The target is large ribosomal subunit protein uL23 from Methylococcus capsulatus. Its site is a largely hydrophobic surface formed by the N-terminal region, the end of a central helix and the C-terminal tail.

Target sequence: MNQIELMRTLIAPVVSEKSTAGAEKNRQFVFRVKPAASKLQIKSAVELMFGVKVDSVRILNVKGKSKRFGRFMGQRSDWKKAYVKLKPGFDIELAVN

The binder is an antibody Fv, which starts as: VH: EVQLVQSGAEVKKPGASVKVSCKASGYNLSTSNMHWVRQAPGQGLEWIGGIYLVRDETKYRRKFQGRVTMTADTSTSTVYMELSSLRSEDTAVYYCTRDKVGLFGAVIDYWGQGTLVTVSS VL: DVQVTQSPSSLSASVGDRVTITCRSSQSLDLLGWMKYLSWYLHKPGKAPQLLIYGVSNRLSGVPDRFSGSGSGTDFTLTISSLQPEDFATYYCLQTLLEPFTFGQGTKVEIK

Computed backbone of the complex, before any changes:
Amino acid sequence: MNQIELMRTLIAPVVSEKSTAGAEKNRQFVFRVKPAASKLQIKSAVELMFGVKVDSVRILNVKGKSKRFGRFMGQRSDWKKAYVKLKPGFDIELAVN
Amino acid sequence: EVQLVQSGAEVKKPGASVKVSCKASGYNLSTSNMHWVRQAPGQGLEWIGGIYLVRDETKYRRKFQGRVTMTADTSTSTVYMELSSLRSEDTAVYYCTRDKVGLFGAVIDYWGQGTLVTVSS
Amino acid sequence: DVQVTQSPSSLSASVGDRVTITCRSSQSLDLLGWMKYLSWYLHKPGKAPQLLIYGVSNRLSGVPDRFSGSGSGTDFTLTISSLQPEDFATYYCLQTLLEPFTFGQGTKVEIK
Repeated sequence: MNQIELMRTLIAPVVSEKSTAGAEKNRQFVFRVKPAASKLQIKSAVELMFGVKVDSVRILNVKGKSKRFGRFMGQRSDWKKAYVKLKPGFDIELAVN
Repeated sequence: EVQLVQSGAEVKKPGASVKVSCKASGYNLSTSNMHWVRQAPGQGLEWIGGIYLVRDETKYRRKFQGRVTMTADTSTSTVYMELSSLRSEDTAVYYCTRDKVGLFGAVIDYWGQGTLVTVSS
Repeated sequence: DVQVTQSPSSLSASVGDRVTITCRSSQSLDLLGWMKYLSWYLHKPGKAPQLLIYGVSNRLSGVPDRFSGSGSGTDFTLTISSLQPEDFATYYCLQTLLEPFTFGQGTKVEIK
């Protein structure tokens, strides 16, 4: 898997009061990831993109919602949420100052 | 707060080597990436390579591969760039830089004061 | 390698003028629209380069509001809304998506 393809494993960060608290207290960051992404791919992507070391990855599969498209019913793709805990001494800056 | 302080100017003959130091202060060197960039007289900025301390990697621009070595001594918070087989076209100001990576991507945010290396026959 | 090209290569302007510099890359610098690997630097003779804008549009703390960045994909712009005497310098864009990192060739801004 090339470097660009690996980086695309992470779809978006999840930023909320709960996830911000986890980042501040437990070095835990939350990302939406591709449904096919493995824990190893997620770990590698986070380490590559942010220059950190990952302690653990926990995955939560999120079922896609059914959605009406005119006269048709369709289903959005499933996706994954990843909880990524960094090793001690590492952090990801939520904003550059 | 964050400072990158480089070693002084050097004059070298063709075929020699030069080793430029860059002392970092105000942050933990071992959790960051460092890059070297140069500017020859009348030219633009040119990335030479980077030392990725967290991943224990170095990456060099192809034209410098085999002539450049980047190292770090975390006990003194110092990185080094050694360039060998010097040519007159290597005359330039050499900068060390810090790479700060955040949620929105990699950022080269701090620069050393620059080190003039003059290569003259 | 990713190539980046700036235009113009130089320009002359008066204090108070609006200045626009463009940077074009040989491939998209967006990653899912979320991370953007283009930054802008100011460089004066005898001084180290200085970061102005990172991630296309994010102004570094302490950089005056007159500096702004925009763009996406392959086309990017640095704008100085009202040029000041201290703004004459050479400006560079930098892509950091893929090694080797590559600078644009620079845009020299001269005050009339």

All structures and binding outcomes here are predictions from a computer model's assessment of the interface, not measurements. Binder residues are marked HC (heavy chain) or LC (light chain), and unmarked residues are the target's. Numbering is sequential along each chain.

At the start, HC Leu103 in CDR-H3 sits among Pro13, Phe50, Ile92 and Leu94, while LC Trp34 in CDR-L1 covers Leu10 through Pro13, Phe31 and Met49. Each variant is made from the best design so far, the working design, and compared with it.

What does HC Lys59→Ser/LC Tyr37→Trp/LC Tyr54→Glu do? It gives a predicted loss. Beforehand, HC Lys59 grazes Gln3, LC Tyr37 rests on Met7, and the framework's LC Tyr54 lies against Val96 and hydrogen-bonds to its backbone. The variant cannot be placed reliably on the target, and no single substitution can be blamed.

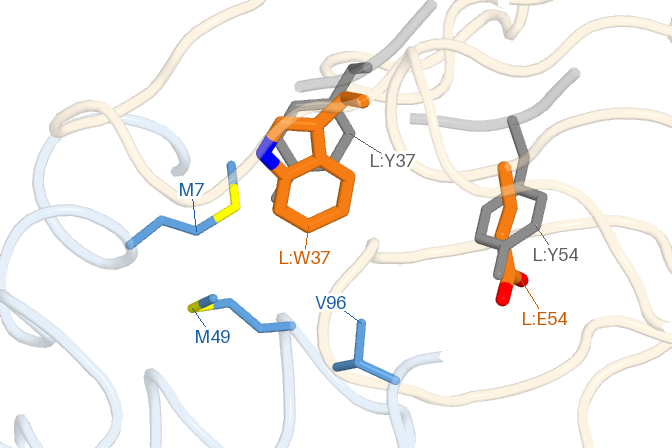
LC Tyr37→Trp/LC Tyr54→Glu near Met7, Met49 and Val96, with old side chains gray, new ones orange and target residues blue. Throughout, dashed lines are the polar contacts of just the one model drawn; the description keeps to bonds found in a majority of the models.

How does LC Ser61→Tyr fare in CDR-L2? Predicted affinity is about the same. The serine has no stable partner and the tyrosine only brushes the terminal Asn97, so the serine stays.

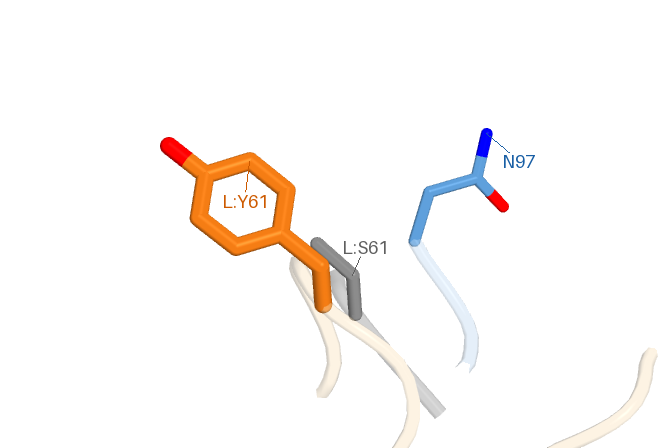
LC Ser61→Tyr beside Asn97.

What about LC Tyr37→Pro in CDR-L1? The calculation is indifferent, and the tyrosine remains. Proline gives up Met7, but LC Leu32 picks it up as neighboring contacts rearrange, which may compensate.

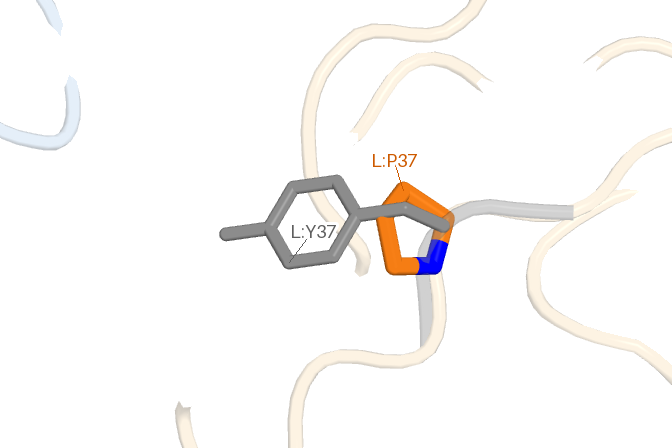
LC Tyr37→Pro, with the old binder overlaid on the new pose.

What follows from HC Gly102→Tyr/HC Leu103→Val/LC Trp34→Ile? The modelled interface deteriorates, with no dependable pose. HC Gly102 originally skims Phe50, Ile92 and Glu93, where a ring may not fit, and the other substitutions shrink side chains with broad hydrophobic contacts. Crowding and lost packing are both plausible, but cannot be separated.

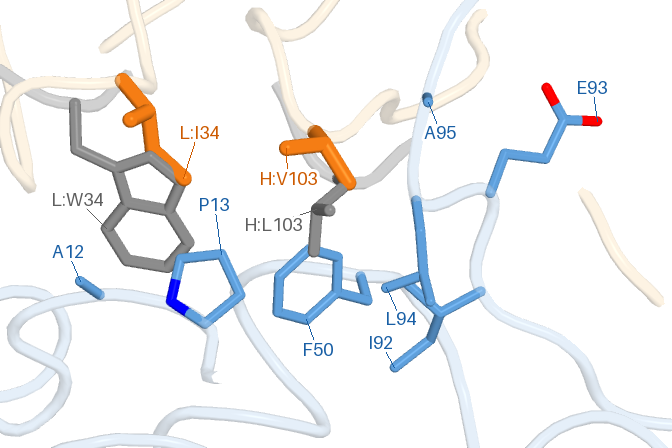
HC Leu103→Val/LC Trp34→Ile among Ala12, Pro13, Phe50 and Ile92 through Ala95.

How does HC Asp99→Tyr in CDR-H3 turn out? It brings a large predicted gain and becomes the working design. Neither side chain holds a steady target contact, so the effect appears indirect. HC Leu103 now reaches Phe31, HC Phe104 meets Pro13, and LC Leu31 trades Met7 for Ile4, while contacts with Val52 and Ile11 lapse elsewhere. Replacing a charge with an aromatic ring may settle the loop against the hydrophobic surface.

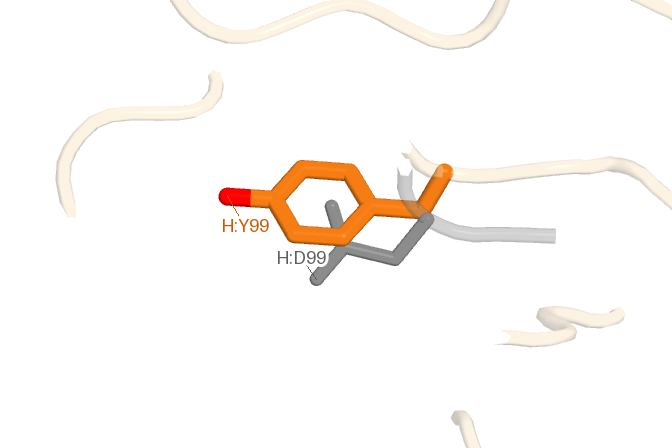
HC Asp99→Tyr, with no target residue near enough to draw.

And HC Asp109→Asn, in the same loop? The result is level, and it is not kept. Both residues skim Val96, and asparagine also grazes Asn97. LC Ser61 gains contact with Asn97, while HC Lys100 loses its salt bridge to Glu93.

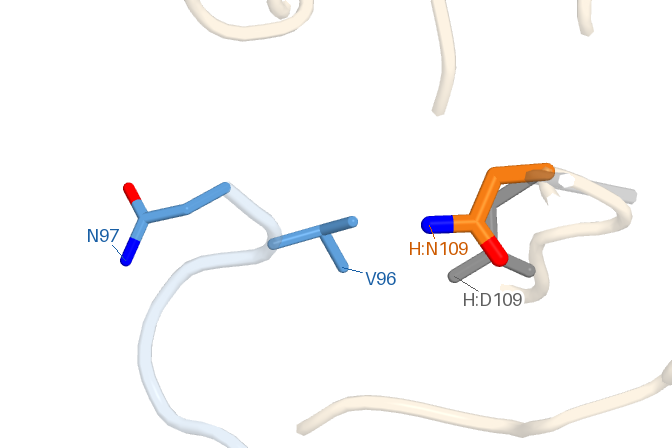
HC Asp109→Asn near Val96 and Asn97.

What happens with LC Leu97→Met in CDR-L3? It is disfavored by the calculation. Either side chain only just reaches Ile4, which explains little. Nearby, LC Leu31 swaps Ile4 for Met7 and Met49, and LC Leu32 loses Met7, so the cost may lie in disturbing CDR-L1.

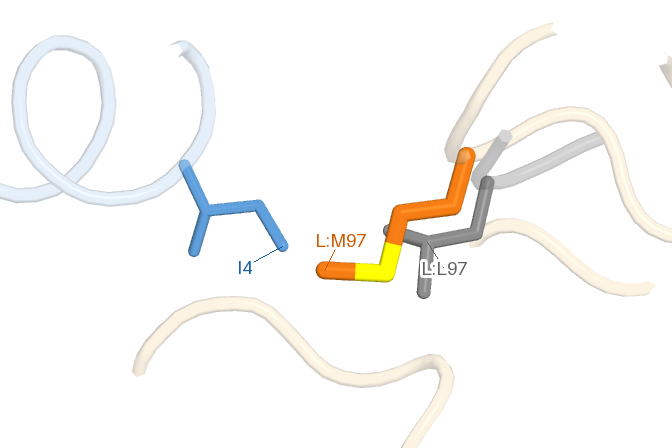
LC Leu97→Met beside Ile4.

Where does HC Val54→Trp/HC Lys100→Arg/LC Trp34→Met lead? Predicted affinity hardly moves, so the working design stands. HC Trp54 adds Glu47, Gly51 and Val52 to the valine's Lys53 and Phe90, and HC Arg100 preserves the Glu93 salt bridge. LC Met34 touches only Pro13 and Val15, covering less than tryptophan. Gains and losses may cancel.

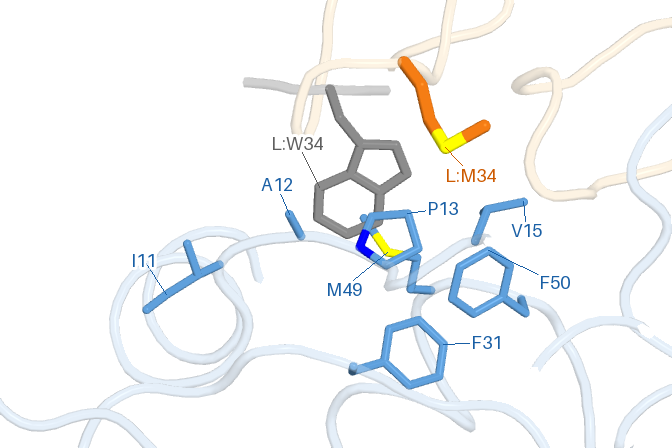
LC Trp34→Met with Ile11, Ala12, Pro13, Val15, Phe31, Met49 and Phe50.

What is the effect of HC Lys100→Tyr? It ties by the score and is set aside. Tyrosine forfeits the salt bridge but lies against Glu93 and Val96, suggesting that packing can stand in for the charge pair.

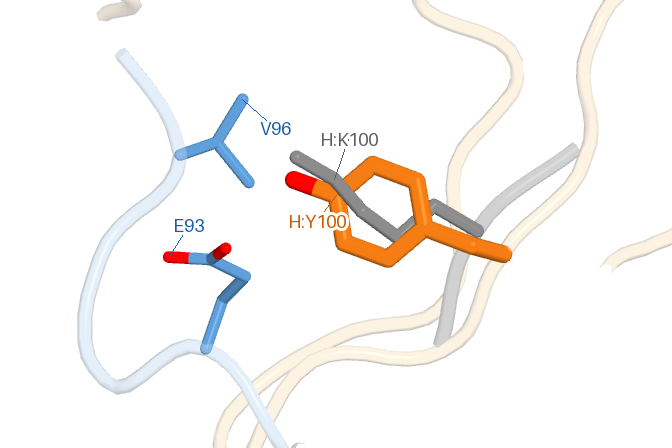
HC Lys100→Tyr beside Glu93 and Val96.

How does HC Leu103→His/HC Val107→Ile/LC Leu60→Ser compare? Predicted affinity is far lower, and the pose shifts. HC His103 lies on Glu93 and Ala95, abandoning the leucine's hydrophobic pocket and its backbone hydrogen bond to Glu93. HC Ile107 loses Val96, and LC Ser60 loses Val96 and Asn97. A polar ring probably suits that pocket poorly, though its share of the loss is not isolated.

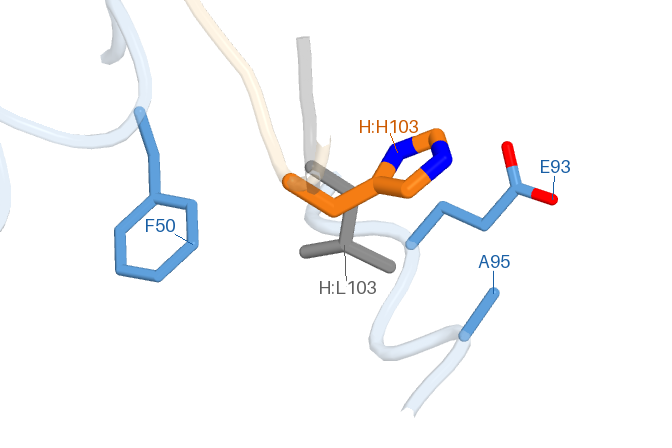
HC Leu103→His with Phe50, Glu93 and Ala95, the old binder overlaid on the new pose.

What comes of HC Thr31→Val in CDR-H1? The modelled interface improves, and the substitution is carried forward. Both residues rest on Phe90, and elsewhere LC Leu31 loses Ile4, so no new contact explains it. Exchanging a hydroxyl for a methyl plausibly gives the aromatic ring a better nonpolar partner.

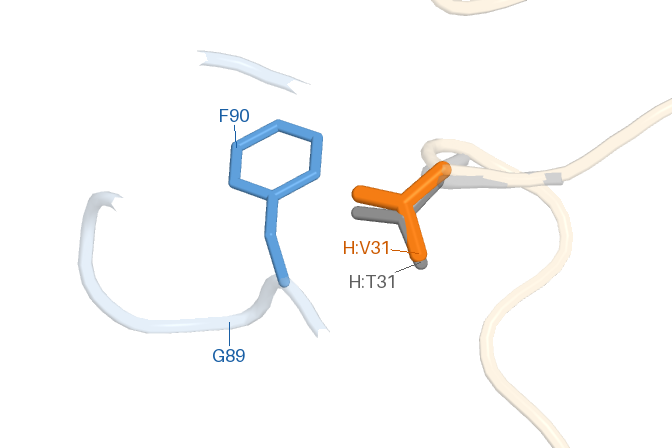
HC Thr31→Val beside Gly89 and Phe90.

What does LC Leu32→Phe/LC Trp34→Phe/LC Tyr37→Phe bring? This variant is inferior by the score. LC Phe32 keeps Met7 but exchanges Ile4 for Leu6 and Met49, LC Phe34 loses Leu10 and Met49, and LC position 37 has no steady contact either way. LC Leu31 also loses its backbone hydrogen bond to Arg8. Together the rings may seat CDR-L1 less well.

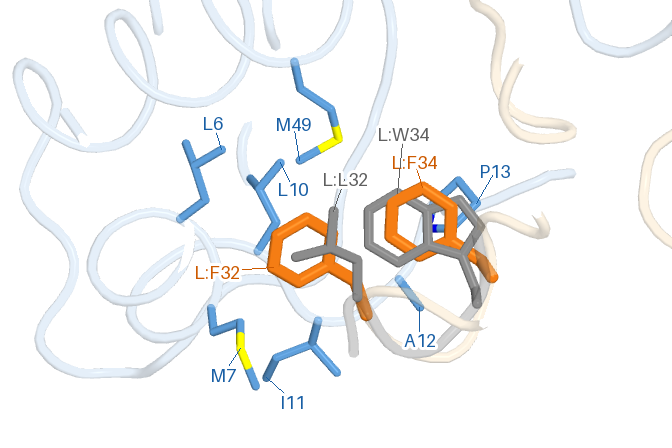
LC Leu32→Phe/LC Trp34→Phe with Leu6, Met7, Leu10 through Pro13 and Met49.

And HC Val31→Ile/HC Gly105→Asn/LC Leu32→Ile? It is favored by the calculation and becomes the working design. HC Ile31 stays on Phe90, HC Asn105 brushes Val96 where glycine had no partner, and LC Ile32 adds Met49 to Ile4 and Met7 as LC Met35 lets go of it. A closer hydrophobic fit is plausible, but the credit belongs to the set.

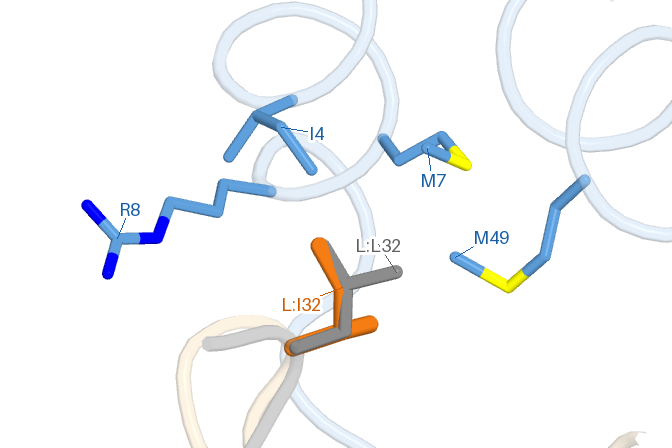
LC Leu32→Ile among Ile4, Met7, Arg8 and Met49.

What does LC Trp34→Phe do alone? The modelled interface holds steady, and tryptophan is retained. Phenylalanine keeps Leu10 through Pro13 and Met49 and adds Phe50, so a smaller aromatic seems sufficient in this setting.

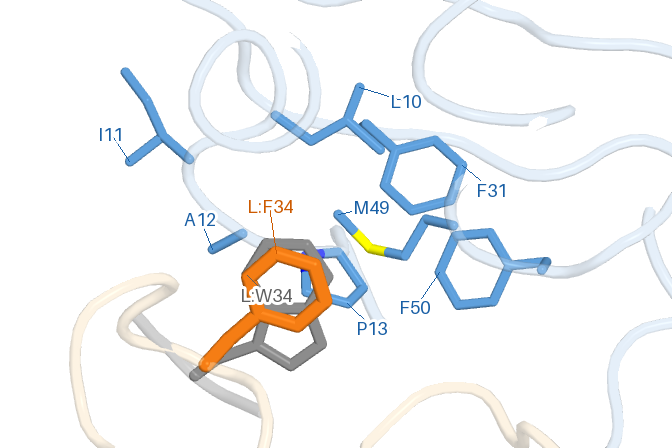
LC Trp34→Phe with Leu10 through Pro13, Phe31, Met49 and Phe50.

How does LC Tyr54→Met fare? There is no clear predicted gain or loss, and it is not adopted. The hydrogen bond to the Val96 backbone disappears, while methionine lies along Val96 and Asn97.

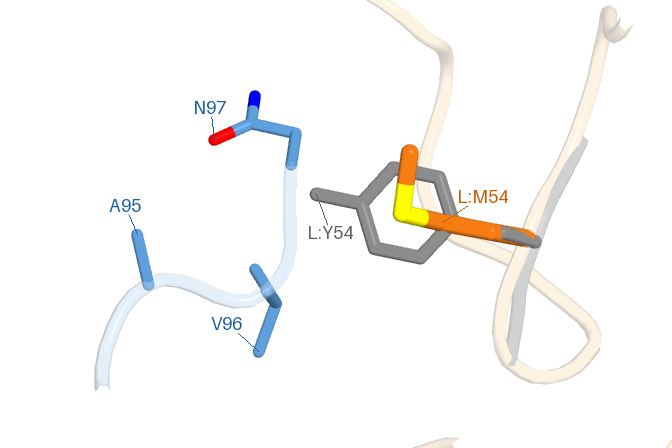
LC Tyr54→Met near Ala95, Val96 and Asn97.

What about HC Val107→Tyr in CDR-H3? It is comparable by the score, and valine stays. A glancing contact with Val96 goes, and the larger ring finds no lasting replacement.

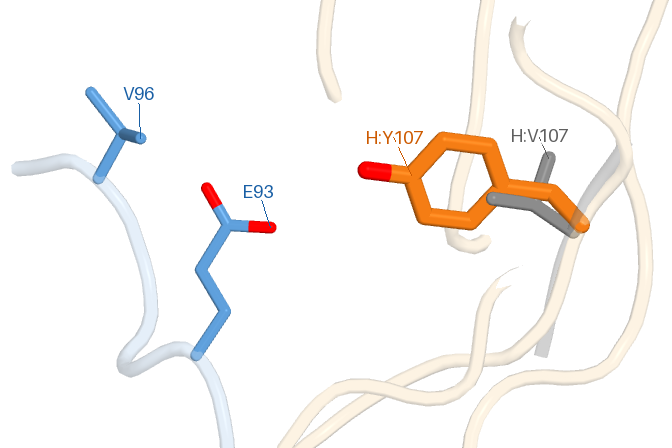
HC Val107→Tyr with Glu93 and Val96.

What happens with LC Tyr54→Val? Predicted affinity is similar, so tyrosine remains. Valine lacks the hydrogen bond and scarcely reaches Val96, suggesting that the tyrosine's hold on the tail contributes little.

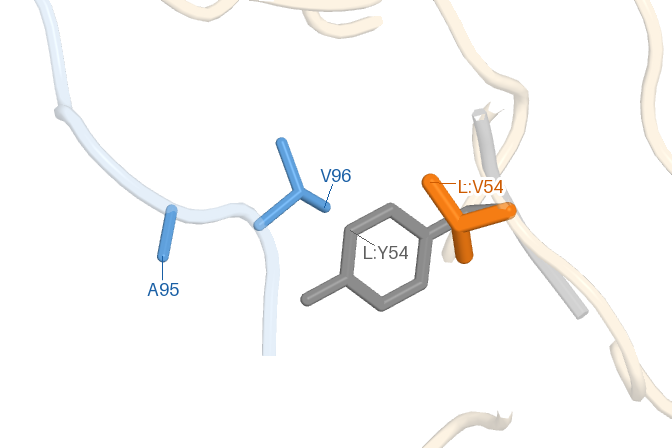
LC Tyr54→Val near Ala95 and Val96.

How does HC Tyr110→Asn in CDR-H3 turn out? The calculation shows no preference, and the working design is unchanged. Only a faint contact with Asn97 is lost.

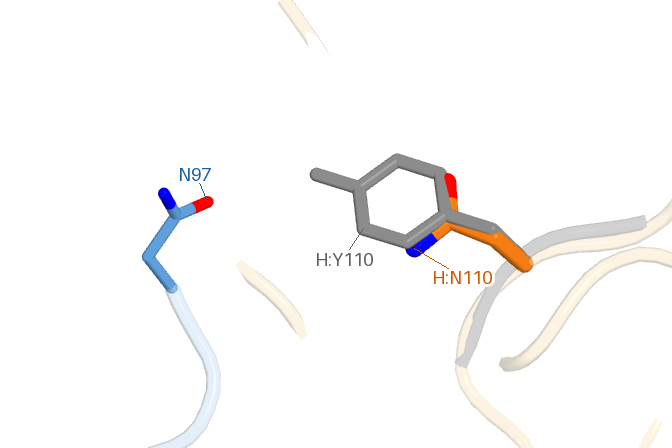
HC Tyr110→Asn near Asn97.

The best design carries HC Thr31→Ile/HC Asp99→Tyr/HC Gly105→Asn/LC Leu32→Ile. Its interface is confidently modelled, and its predicted affinity is far higher than at the start.

Final sequence: VH: EVQLVQSGAEVKKPGASVKVSCKASGYNLSISNMHWVRQAPGQGLEWIGGIYLVRDETKYRRKFQGRVTMTADTSTSTVYMELSSLRSEDTAVYYCTRYKVGLFNAVIDYWGQGTLVTVSS VL: DVQVTQSPSSLSASVGDRVTITCRSSQSLDLIGWMKYLSWYLHKPGKAPQLLIYGVSNRLSGVPDRFSGSGSGTDFTLTISSLQPEDFATYYCLQTLLEPFTFGQGTKVEIK

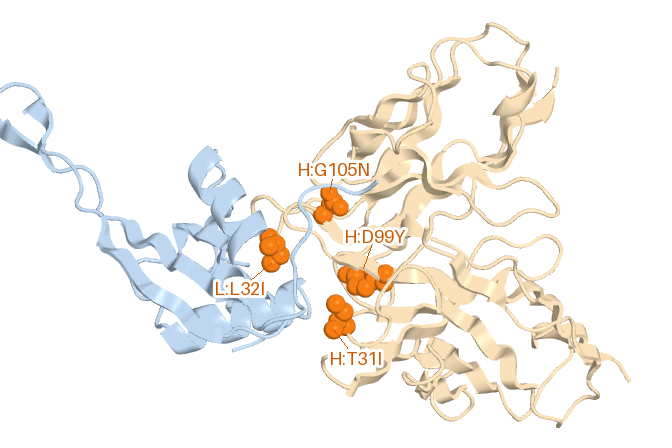
The final complex, with the target pale blue, the binder pale orange and side chains that differ from the start as orange spheres.

For this target, the predictions favor a mainly hydrophobic interface. HC Leu103 fills the pocket of Pro13, Phe31, Phe50, Ile92 and Leu94 and pairs its backbone with Glu93, flanked by HC Val101 and HC Phe104. Tyrosine at HC 99 gives the largest gain, apparently by supporting that loop. HC 31 prefers a branched nonpolar side chain against Phe90. In CDR-L1, an aliphatic residue at LC 32 suits Ile4, Met7 and Met49, and either tryptophan or phenylalanine at LC 34 covers Leu10 through Pro13.

The Glu93 salt bridge and the Val96 hydrogen bond each appear replaceable, and single substitutions near the tip of the tail change little. The predictions argue against methionine at LC 97 and against the combinations that shorten HC Leu103 or make it polar, load CDR-L1 with phenylalanines, or join HC Ser59 with LC Trp37 and LC Glu54.